# Substitutions in a minibinder against a Methylophilus STAS domain

The target is a STAS domain-containing protein from Methylophilus.

Target sequence: MINTNEARCALTFSGELNIYNVAETLAQIKAEMSKTLPIYVDLSEVDEADAAGLQILMAIRLHTLSHGLAFQLENPSEAVMALIELSDMAGFFGVTQVLTDIAA

Starting binder sequence: DEEEEEADEEEEEIDAEIIEKVKKKLEQILKKIGVDPNDEEVEQILSLFFSALKVVLKEAERNGIDPDKLEEKIDKLLEVFGWILEIVEELKDD

Predicted complex (target, then binder):
Amino acid sequence: MINTNEARCALTFSGELNIYNVAETLAQIKAEMSKTLPIYVDLSEVDEADAAGLQILMAIRLHTLSHGLAFQLENPSEAVMALIELSDMAGFFGVTQVLTDIAA
Amino acid sequence: DEEEEEADEEEEEIDAEIIEKVKKKLEQILKKIGVDPNDEEVEQILSLFFSALKVVLKEAERNGIDPDKLEEKIDKLLEVFGWILEIVEELKDD
Repeated sequence: MINTNEARCALTFSGELNIYNVAETLAQIKAEMSKTLPIYVDLSEVDEADAAGLQILMAIRLHTLSHGLAFQLENPSEAVMALIELSDMAGFFGVTQVLTDIAA
Repeated sequence: DEEEEEADEEEEEIDAEIIEKVKKKLEQILKKIGVDPNDEEVEQILSLFFSALKVVLKEAERNGIDPDKLEEKIDKLLEVFGWILEIVEELKDD
């Protein structure tokens, strides 16, 4: 029996996370999102995002909070991080604010 | 010792009018889906929506967006909010 520490739900997005793709992205989330496993959101291939994309990430995080699941954003792009910072949501997503770590 | 830099008060007043209009539209969405707006989880979702709205408003300020296009973006955000709320409700225990 292989013991893996990798029992997790991996949600992978690519390209644009925005209003033009939101319906497809929501369908993917509805089909793939676990109610029982930690959820890891891989953003390494996301090169554009807008406020609708931010809403999608918020929905995933809220789902994990509601079900007591671990949550992590992996490799958020500069575009995604900018939205998170502009909305003041870094604590909600549990991301490290490296760019604001330096005073001034 | 106070680090609060006050932004323009007039910008906050404009946001207040937009926020009031959006709150009415949000109430209509909540009623349509049939969720209790006083439910703690629903209040969290509403708070998250306003955080996303803040992004739209700040970008509009930076780019000098047409008021009609701003309203269109807000309406799109509200539409997405409704879809998300439906999915969150479906992902609760069946």

All structures and binding outcomes here come from computational prediction, not from measurement.

## Round 1: lysine 58 to glutamate, phenylalanine 81 to leucine, lysine 92 to isoleucine

Predicted affinity falls with these three substitutions, so the starting binder is kept. In its second helix, Lys58 rests against target Leu86, a contact the shorter glutamate does not hold. In the third helix, position 81 grazes target Gln55 with either side chain, while Ile92 gives up a faint contact with target His67. Elsewhere, binder Lys76 gains a hydrogen bond to target Tyr20, but binder Ser51 leaves target Met89. The lost packing may explain the decline, though no single substitution can be blamed.

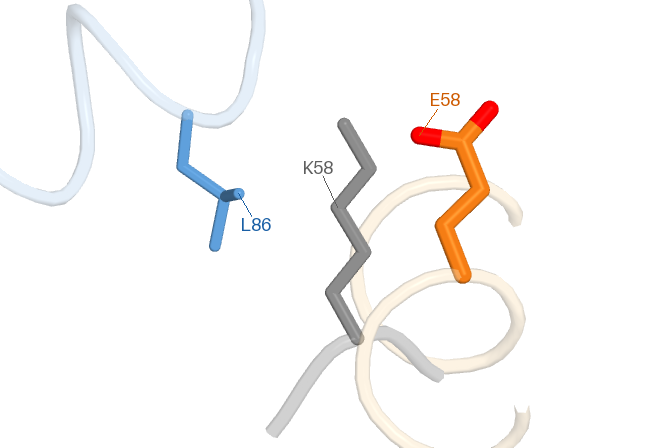
Binder lysine 58 to glutamate beside target Leu86, with the old side chain in gray, the new one in orange and the target in blue. Here and below, any dashes link polar atoms that lie close in one sampled model; the discussion ignores those that don't recur across predictions.

## Round 2: glutamate 4 to lysine

This substitution is predicted to be harmless but brings no gain, and it is dropped. Binder position 4 lies in a loop where neither side chain makes lasting contact with the target, which probably explains why reversing its charge matters so little.

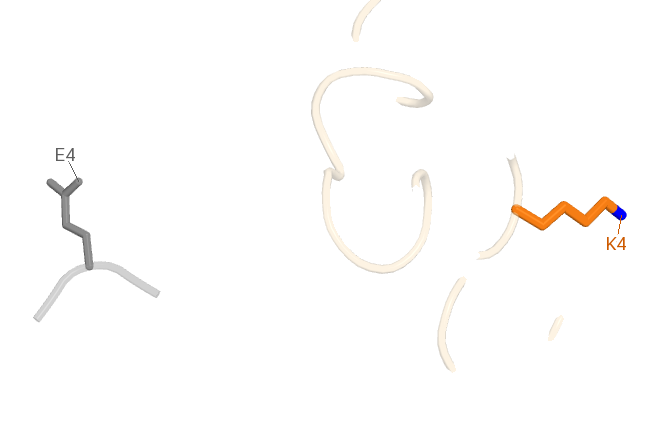
Binder glutamate 4 to lysine, with the old binder superposed on the new pose and no target residue close enough to draw.

## Round 3: aspartate 94 to glutamine

Computed binding holds steady, and aspartate stays. At the binder's C-terminus, Asp94 only brushes target Lys35, whereas Gln94 packs against it and hydrogen-bonds to it through the backbone. Binder Lys54 also meets target Ser87. Chain ends tend to be mobile, so the new terminal contacts may be worth little.

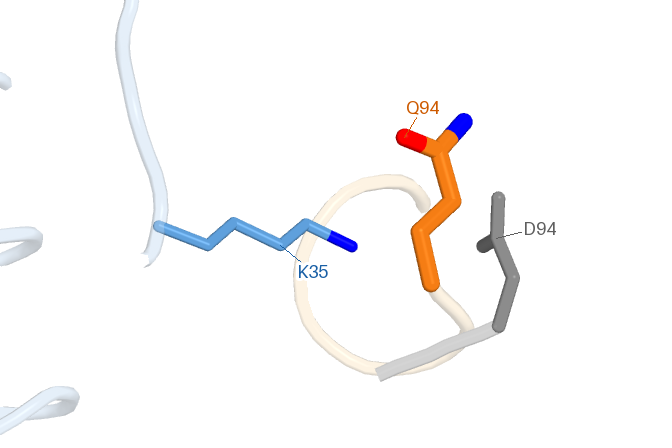
Binder aspartate 94 to glutamine beside target Lys35.

## Round 4: serine 51 to phenylalanine, lysine 76 to alanine, leucine 91 to methionine

The combination is computed to be unfavorable and is discarded. Binder Phe51, in the second helix, and Ala76, in the third, keep their predecessors' partners, target Met89 and Ile19 respectively. Further along the third helix, Met91 still lies against target Lys35 and His63 and adds Met33, but the backbone hydrogen bond to target His67 disappears. With three changes at once, the cause remains open.

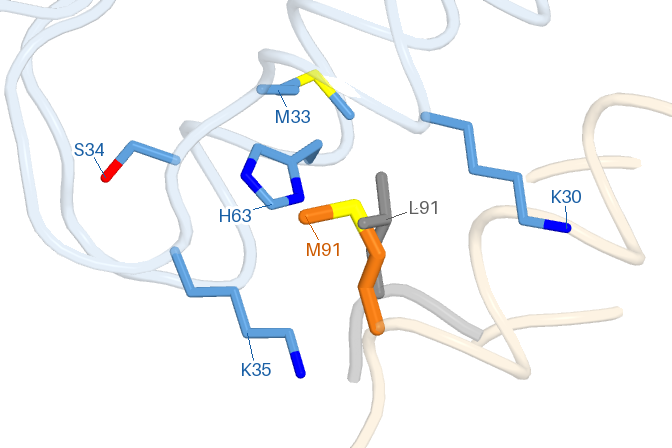
Binder leucine 91 to methionine among target Lys30, Met33, Ser34, Lys35 and His63.

## Round 5: arginine 62 to tyrosine

Predicted affinity is essentially unchanged, so tyrosine is not adopted. Binder Arg62, in the second helix, only skims target Leu86, and the aromatic ring finds no stable partner. The position seems too peripheral for this exchange to matter.

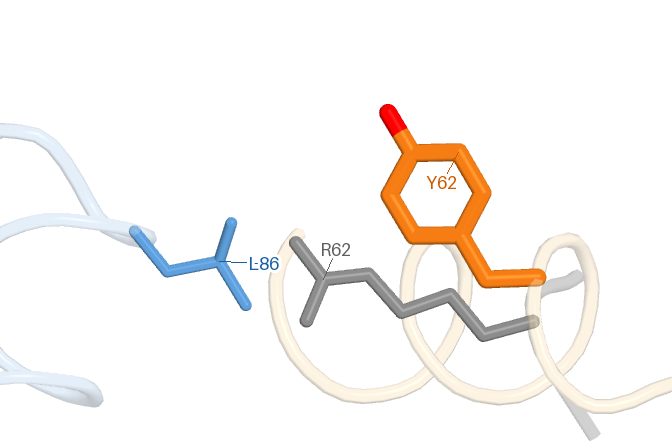
Binder arginine 62 to tyrosine near target Leu86.

## Round 6: valine 80 to aspartate

Computed binding goes down sharply, and the substitution is rejected. Val80, in the binder's third helix, packs against target Val22 and Gln55. With aspartate, the complex has no reliable predicted arrangement, so new contacts cannot be described. A likely reason is that burying a carboxylate here strips away its water without supplying a positive partner.

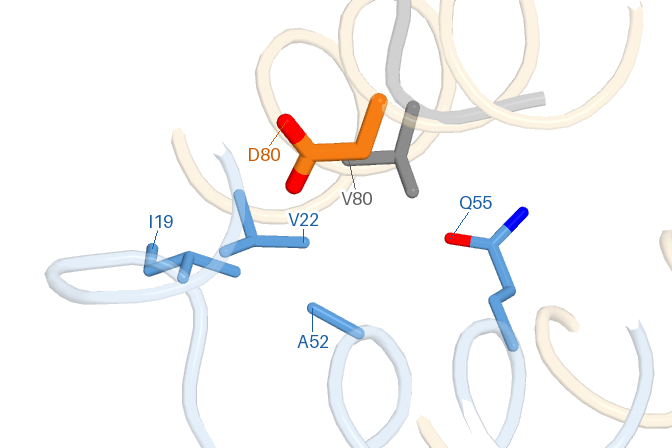
Binder valine 80 to aspartate with target Ile19, Val22, Ala52 and Gln55.

## Round 7: lysine 58 to phenylalanine

The exchange is computed to be neutral, and lysine remains. Binder Phe58 leans on target Leu86 just as Lys58 does. Since glutamate loses this contact in round 1, it appears to depend on nonpolar surface, which either a ring or lysine's long hydrocarbon stem can provide.

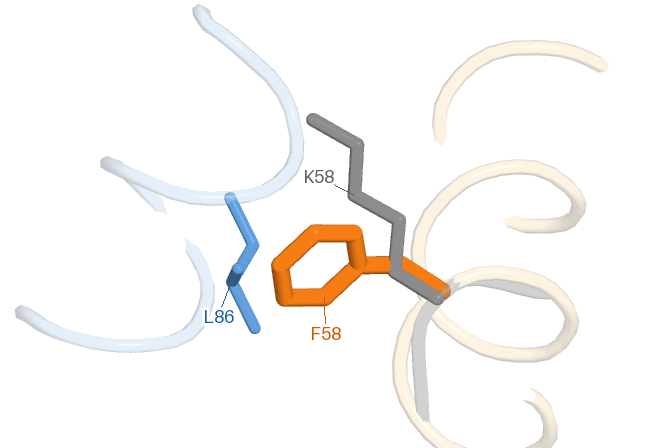
Binder lysine 58 to phenylalanine beside target Leu86.

## Round 8: leucine 77 to asparagine

Predicted affinity rises, and this variant becomes the best design so far. Leu77, in the binder's third helix, packs against target Ala51 and Gln55 and hydrogen-bonds to Gln55 through its backbone. Asparagine gives up the packing, keeps the backbone bond and adds a second hydrogen bond to Gln55 from its side chain. Amides can both donate and accept hydrogen bonds, so this pairing plausibly satisfies the glutamine better than leucine can.

Other contacts shift too. Binder Ile84 gains target Leu26, and binder Lys92 gains target Ser66. Meanwhile, binder Glu41, Ile45 and Leu48 lose their contacts with target Ser66, Leu62 and Met89, respectively. The predicted gain belongs to this one substitution, but not necessarily to one bond.

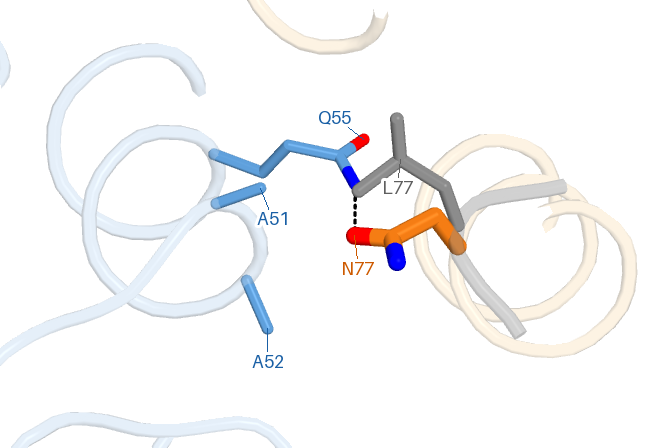
Binder leucine 77 to asparagine with target Ala51, Ala52 and Gln55.

## Round 9: leucine 48 to methionine, asparagine 77 to tyrosine, isoleucine 84 to tryptophan

Together these are predicted to be very harmful, and none is carried forward. In the binder's second helix, Met48 adds target Met58 to the existing contacts with Leu62 and Phe92. Binder Tyr77 lies against target Ile19, Ala51 and Ala52 but forfeits both hydrogen bonds to Gln55. In the same third helix, Trp84 keeps target Ala59 and gains Met58, while losing Leu26 and Gln55. Two large rings may disrupt the fit around Gln55, although neither is tested alone.

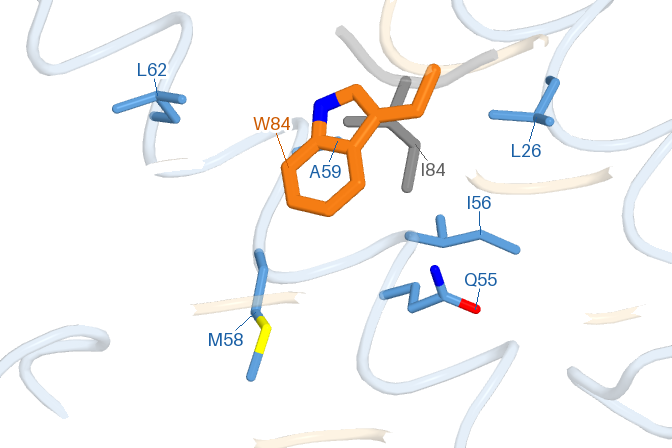
Binder isoleucine 84 to tryptophan among target Leu26, Gln55, Ile56, Met58, Ala59 and Leu62.

## Round 10: leucine 48 to isoleucine, lysine 54 to arginine, lysine 92 to tyrosine

Computed binding goes down, leaving the round 8 design in place. Binder Ile48 keeps target Leu62 but trades Phe92 for Gln55, Met58 and Ala59. Arg54, also in the binder's second helix, only grazes target Leu86 and Ser87. Binder Tyr92 adds a hydrogen bond to target Ser66 and packs against His67, while binder Ile84 loses target Ala59. The contacts, mostly gains, do not readily explain the decline.

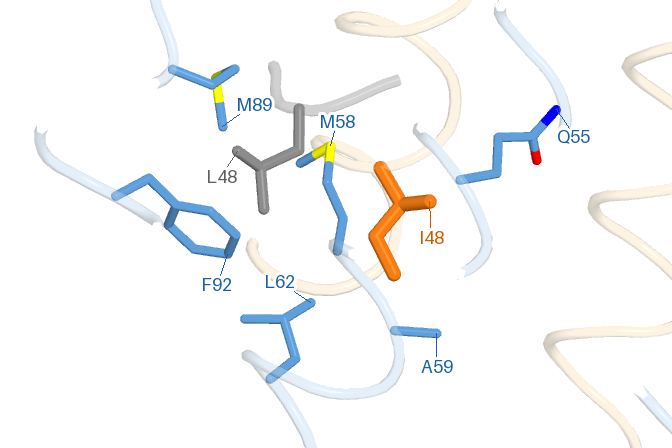
Binder leucine 48 to isoleucine among target Gln55, Met58, Ala59, Leu62, Met89 and Phe92.

## Round 11: leucine 48 to phenylalanine

On its own, this substitution is computed to be unfavorable, and leucine is retained. Binder Phe48 reaches target Met58 and Met89 in addition to Leu62 and Phe92. Binder Asn77 gains a hydrogen bond to the backbone of target Ala52, but binder Ile87 slips off target Lys30. The ring suits this nonpolar patch chemically, so its shape may be the problem: touching more residues need not mean fitting better.

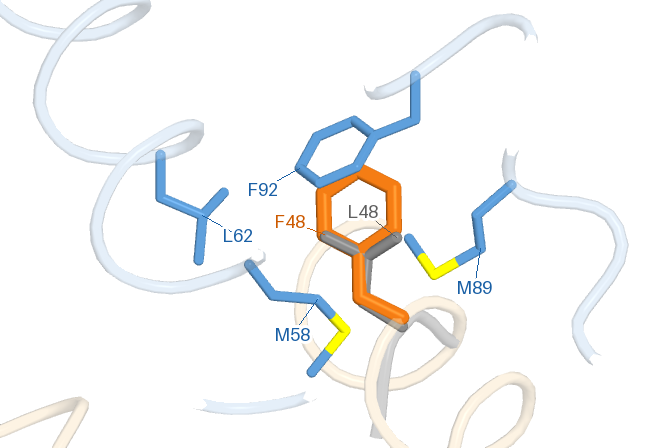
Binder leucine 48 to phenylalanine among target Met58, Leu62, Met89 and Phe92.

## Round 12: leucine 48 to phenylalanine, glutamate 90 to lysine, leucine 91 to tyrosine

Predicted affinity falls steeply, and all three are set aside. Binder Glu90, in the third helix, forms a salt bridge with target Lys30, and lysine replaces that attraction with two neighboring positive charges. Binder Tyr91 hydrogen-bonds to the Lys30 backbone but loses the backbone bonds that Leu91 makes to target Lys35 and His67. Binder Phe48 now touches only target Met89 and Phe92, and packing on target Leu26 and Leu86 is reduced. The predicted loss exceeds that of Phe48 alone. Repulsion is a reasonable suspect, but tyrosine may share the blame.

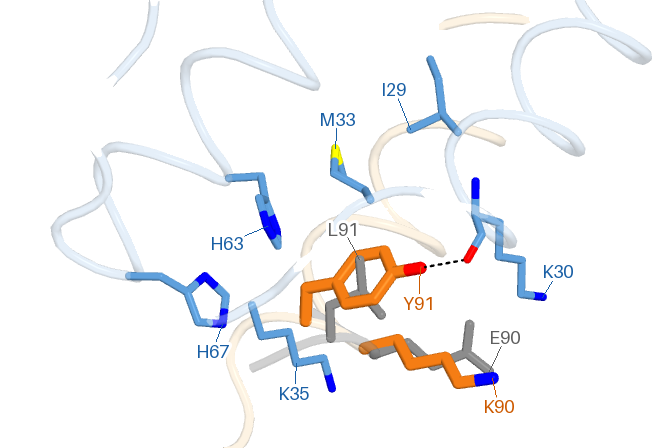
Binder leucine 91 to tyrosine and glutamate 90 to lysine among target Ile29, Lys30, Met33, Lys35, His63 and His67.

## Round 13: isoleucine 87 to methionine

Computed binding stays about level, so isoleucine is kept. In the binder's third helix, Ile87 rests on target Leu26 and Lys30. The longer, more flexible methionine keeps Lys30 and exchanges Leu26 for Ile29, Met33 and Ala59. One set of nonpolar contacts apparently serves as well as the other.

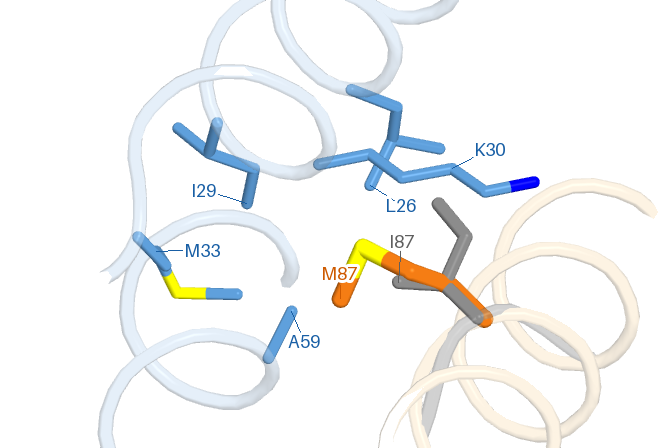
Binder isoleucine 87 to methionine among target Leu26, Ile29, Lys30, Met33 and Ala59.

## Round 14: serine 51 to arginine, alanine 52 to valine, leucine 91 to alanine

Computed binding goes up, and all three substitutions join Asn77 in the best design so far. In the binder's second helix, Arg51 preserves the packing on target Ser87 and Met89, and adds a salt bridge to target Asp88 and a hydrogen bond to its backbone. Arginine's long, positively charged side chain is well suited to reaching this acidic loop residue. Next to it, binder Val52 turns alanine's glancing contacts into packing on target Gln55 and Met58.

Binder Ala91, by contrast, loses the backbone bonds to target Lys35 and His67 and only brushes that region, so those bonds appear dispensable. Elsewhere, binder Val55 gains target Ser87, binder Glu59 meets target Asp50, and the backbone of binder Phe81 bonds to target Gln55. The salt bridge and fuller packing are plausible sources of the predicted gain, but credit belongs to the three substitutions jointly.

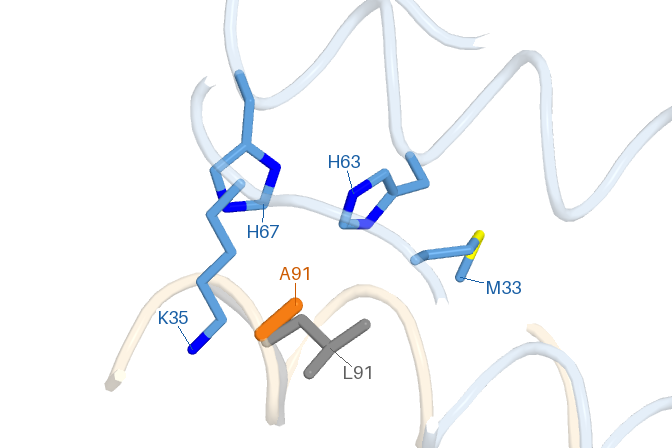
Binder leucine 91 to alanine near target Met33, Lys35, His63 and His67.

## Round 15: lysine 73 to isoleucine

Predicted affinity hardly moves, and the substitution is not retained. Although position 73 lies in the binder's third helix, neither side chain engages the target steadily, so the added hydrophobic surface presumably has nothing to cover.

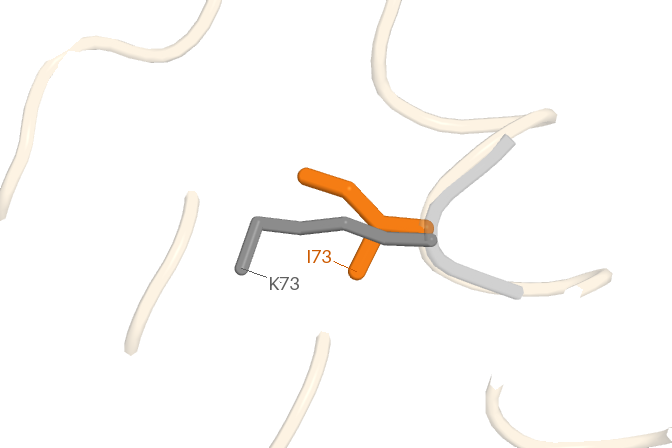
Binder lysine 73 to isoleucine, with no target residue close enough to draw.

## Round 16: lysine 25 to leucine, aspartate 68 to lysine, lysine 92 to alanine

This set is predicted to be harmful and is rejected. Binder positions 25, in the first helix, and 68, in the third, have no lasting target contact before or after. Binder Ala92 grazes target Ser66, as lysine does, and also His67. These slight differences do not account for the result.

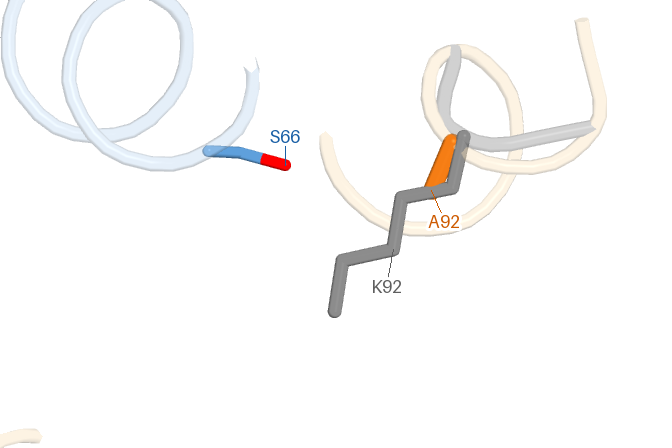
Binder lysine 92 to alanine near target Ser66.

## The resulting design

The best design overall comes from round 14. It carries leucine 77 to asparagine, serine 51 to arginine, alanine 52 to valine and leucine 91 to alanine. Its interface is modelled with confidence, and its predicted binding is far better than that of the starting binder.

Final binder sequence: DEEEEEADEEEEEIDAEIIEKVKKKLEQILKKIGVDPNDEEVEQILSLFFRVLKVVLKEAERNGIDPDKLEEKIDKNLEVFGWILEIVEEAKDD

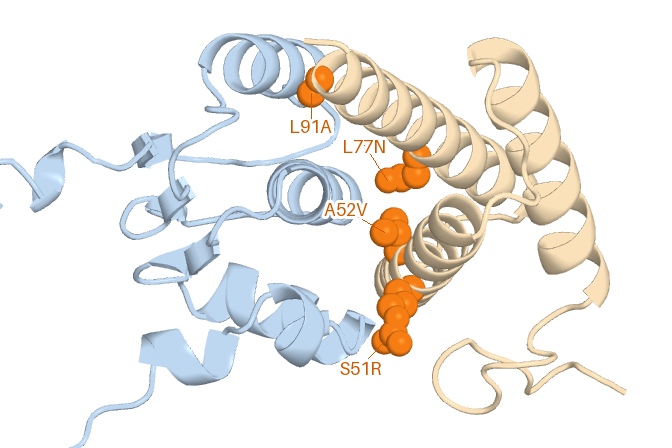
The whole final complex, with the target in pale blue, the binder in pale orange and side chains that differ from the start as orange spheres.

## What this target wants from a binder

The predictions favor two binder helices that lay moderately sized nonpolar side chains around target Gln55. Binder Leu48 covers target Leu62 and Phe92, Val52 meets target Gln55 and Met58, and Val80 meets target Val22 and Gln55. Binder Ile84 and Ile87 pack on target Leu26, and methionine is tolerated at 87. Binder Val55 and Trp83 extend the packing but are never varied, while position 58 accepts lysine or phenylalanine against target Leu86.

The favored polar residues have specific partners. The clearest is the small amide of binder Asn77, paired with target Gln55. Binder Arg51 opposite target Asp88 and binder Glu90 opposite target Lys30 supply complementary charges, though the evidence for both comes from combined substitutions. Position 91 does not appear to need a large side chain.

The predictions argue most directly against aspartate at binder position 80 and phenylalanine at 48. Less certainly, they discourage large rings at 77 and 84 and a positive charge at 90. Extra contacts alone are a poor guide: the modelled interface rewards a close fit and well-matched polar partners.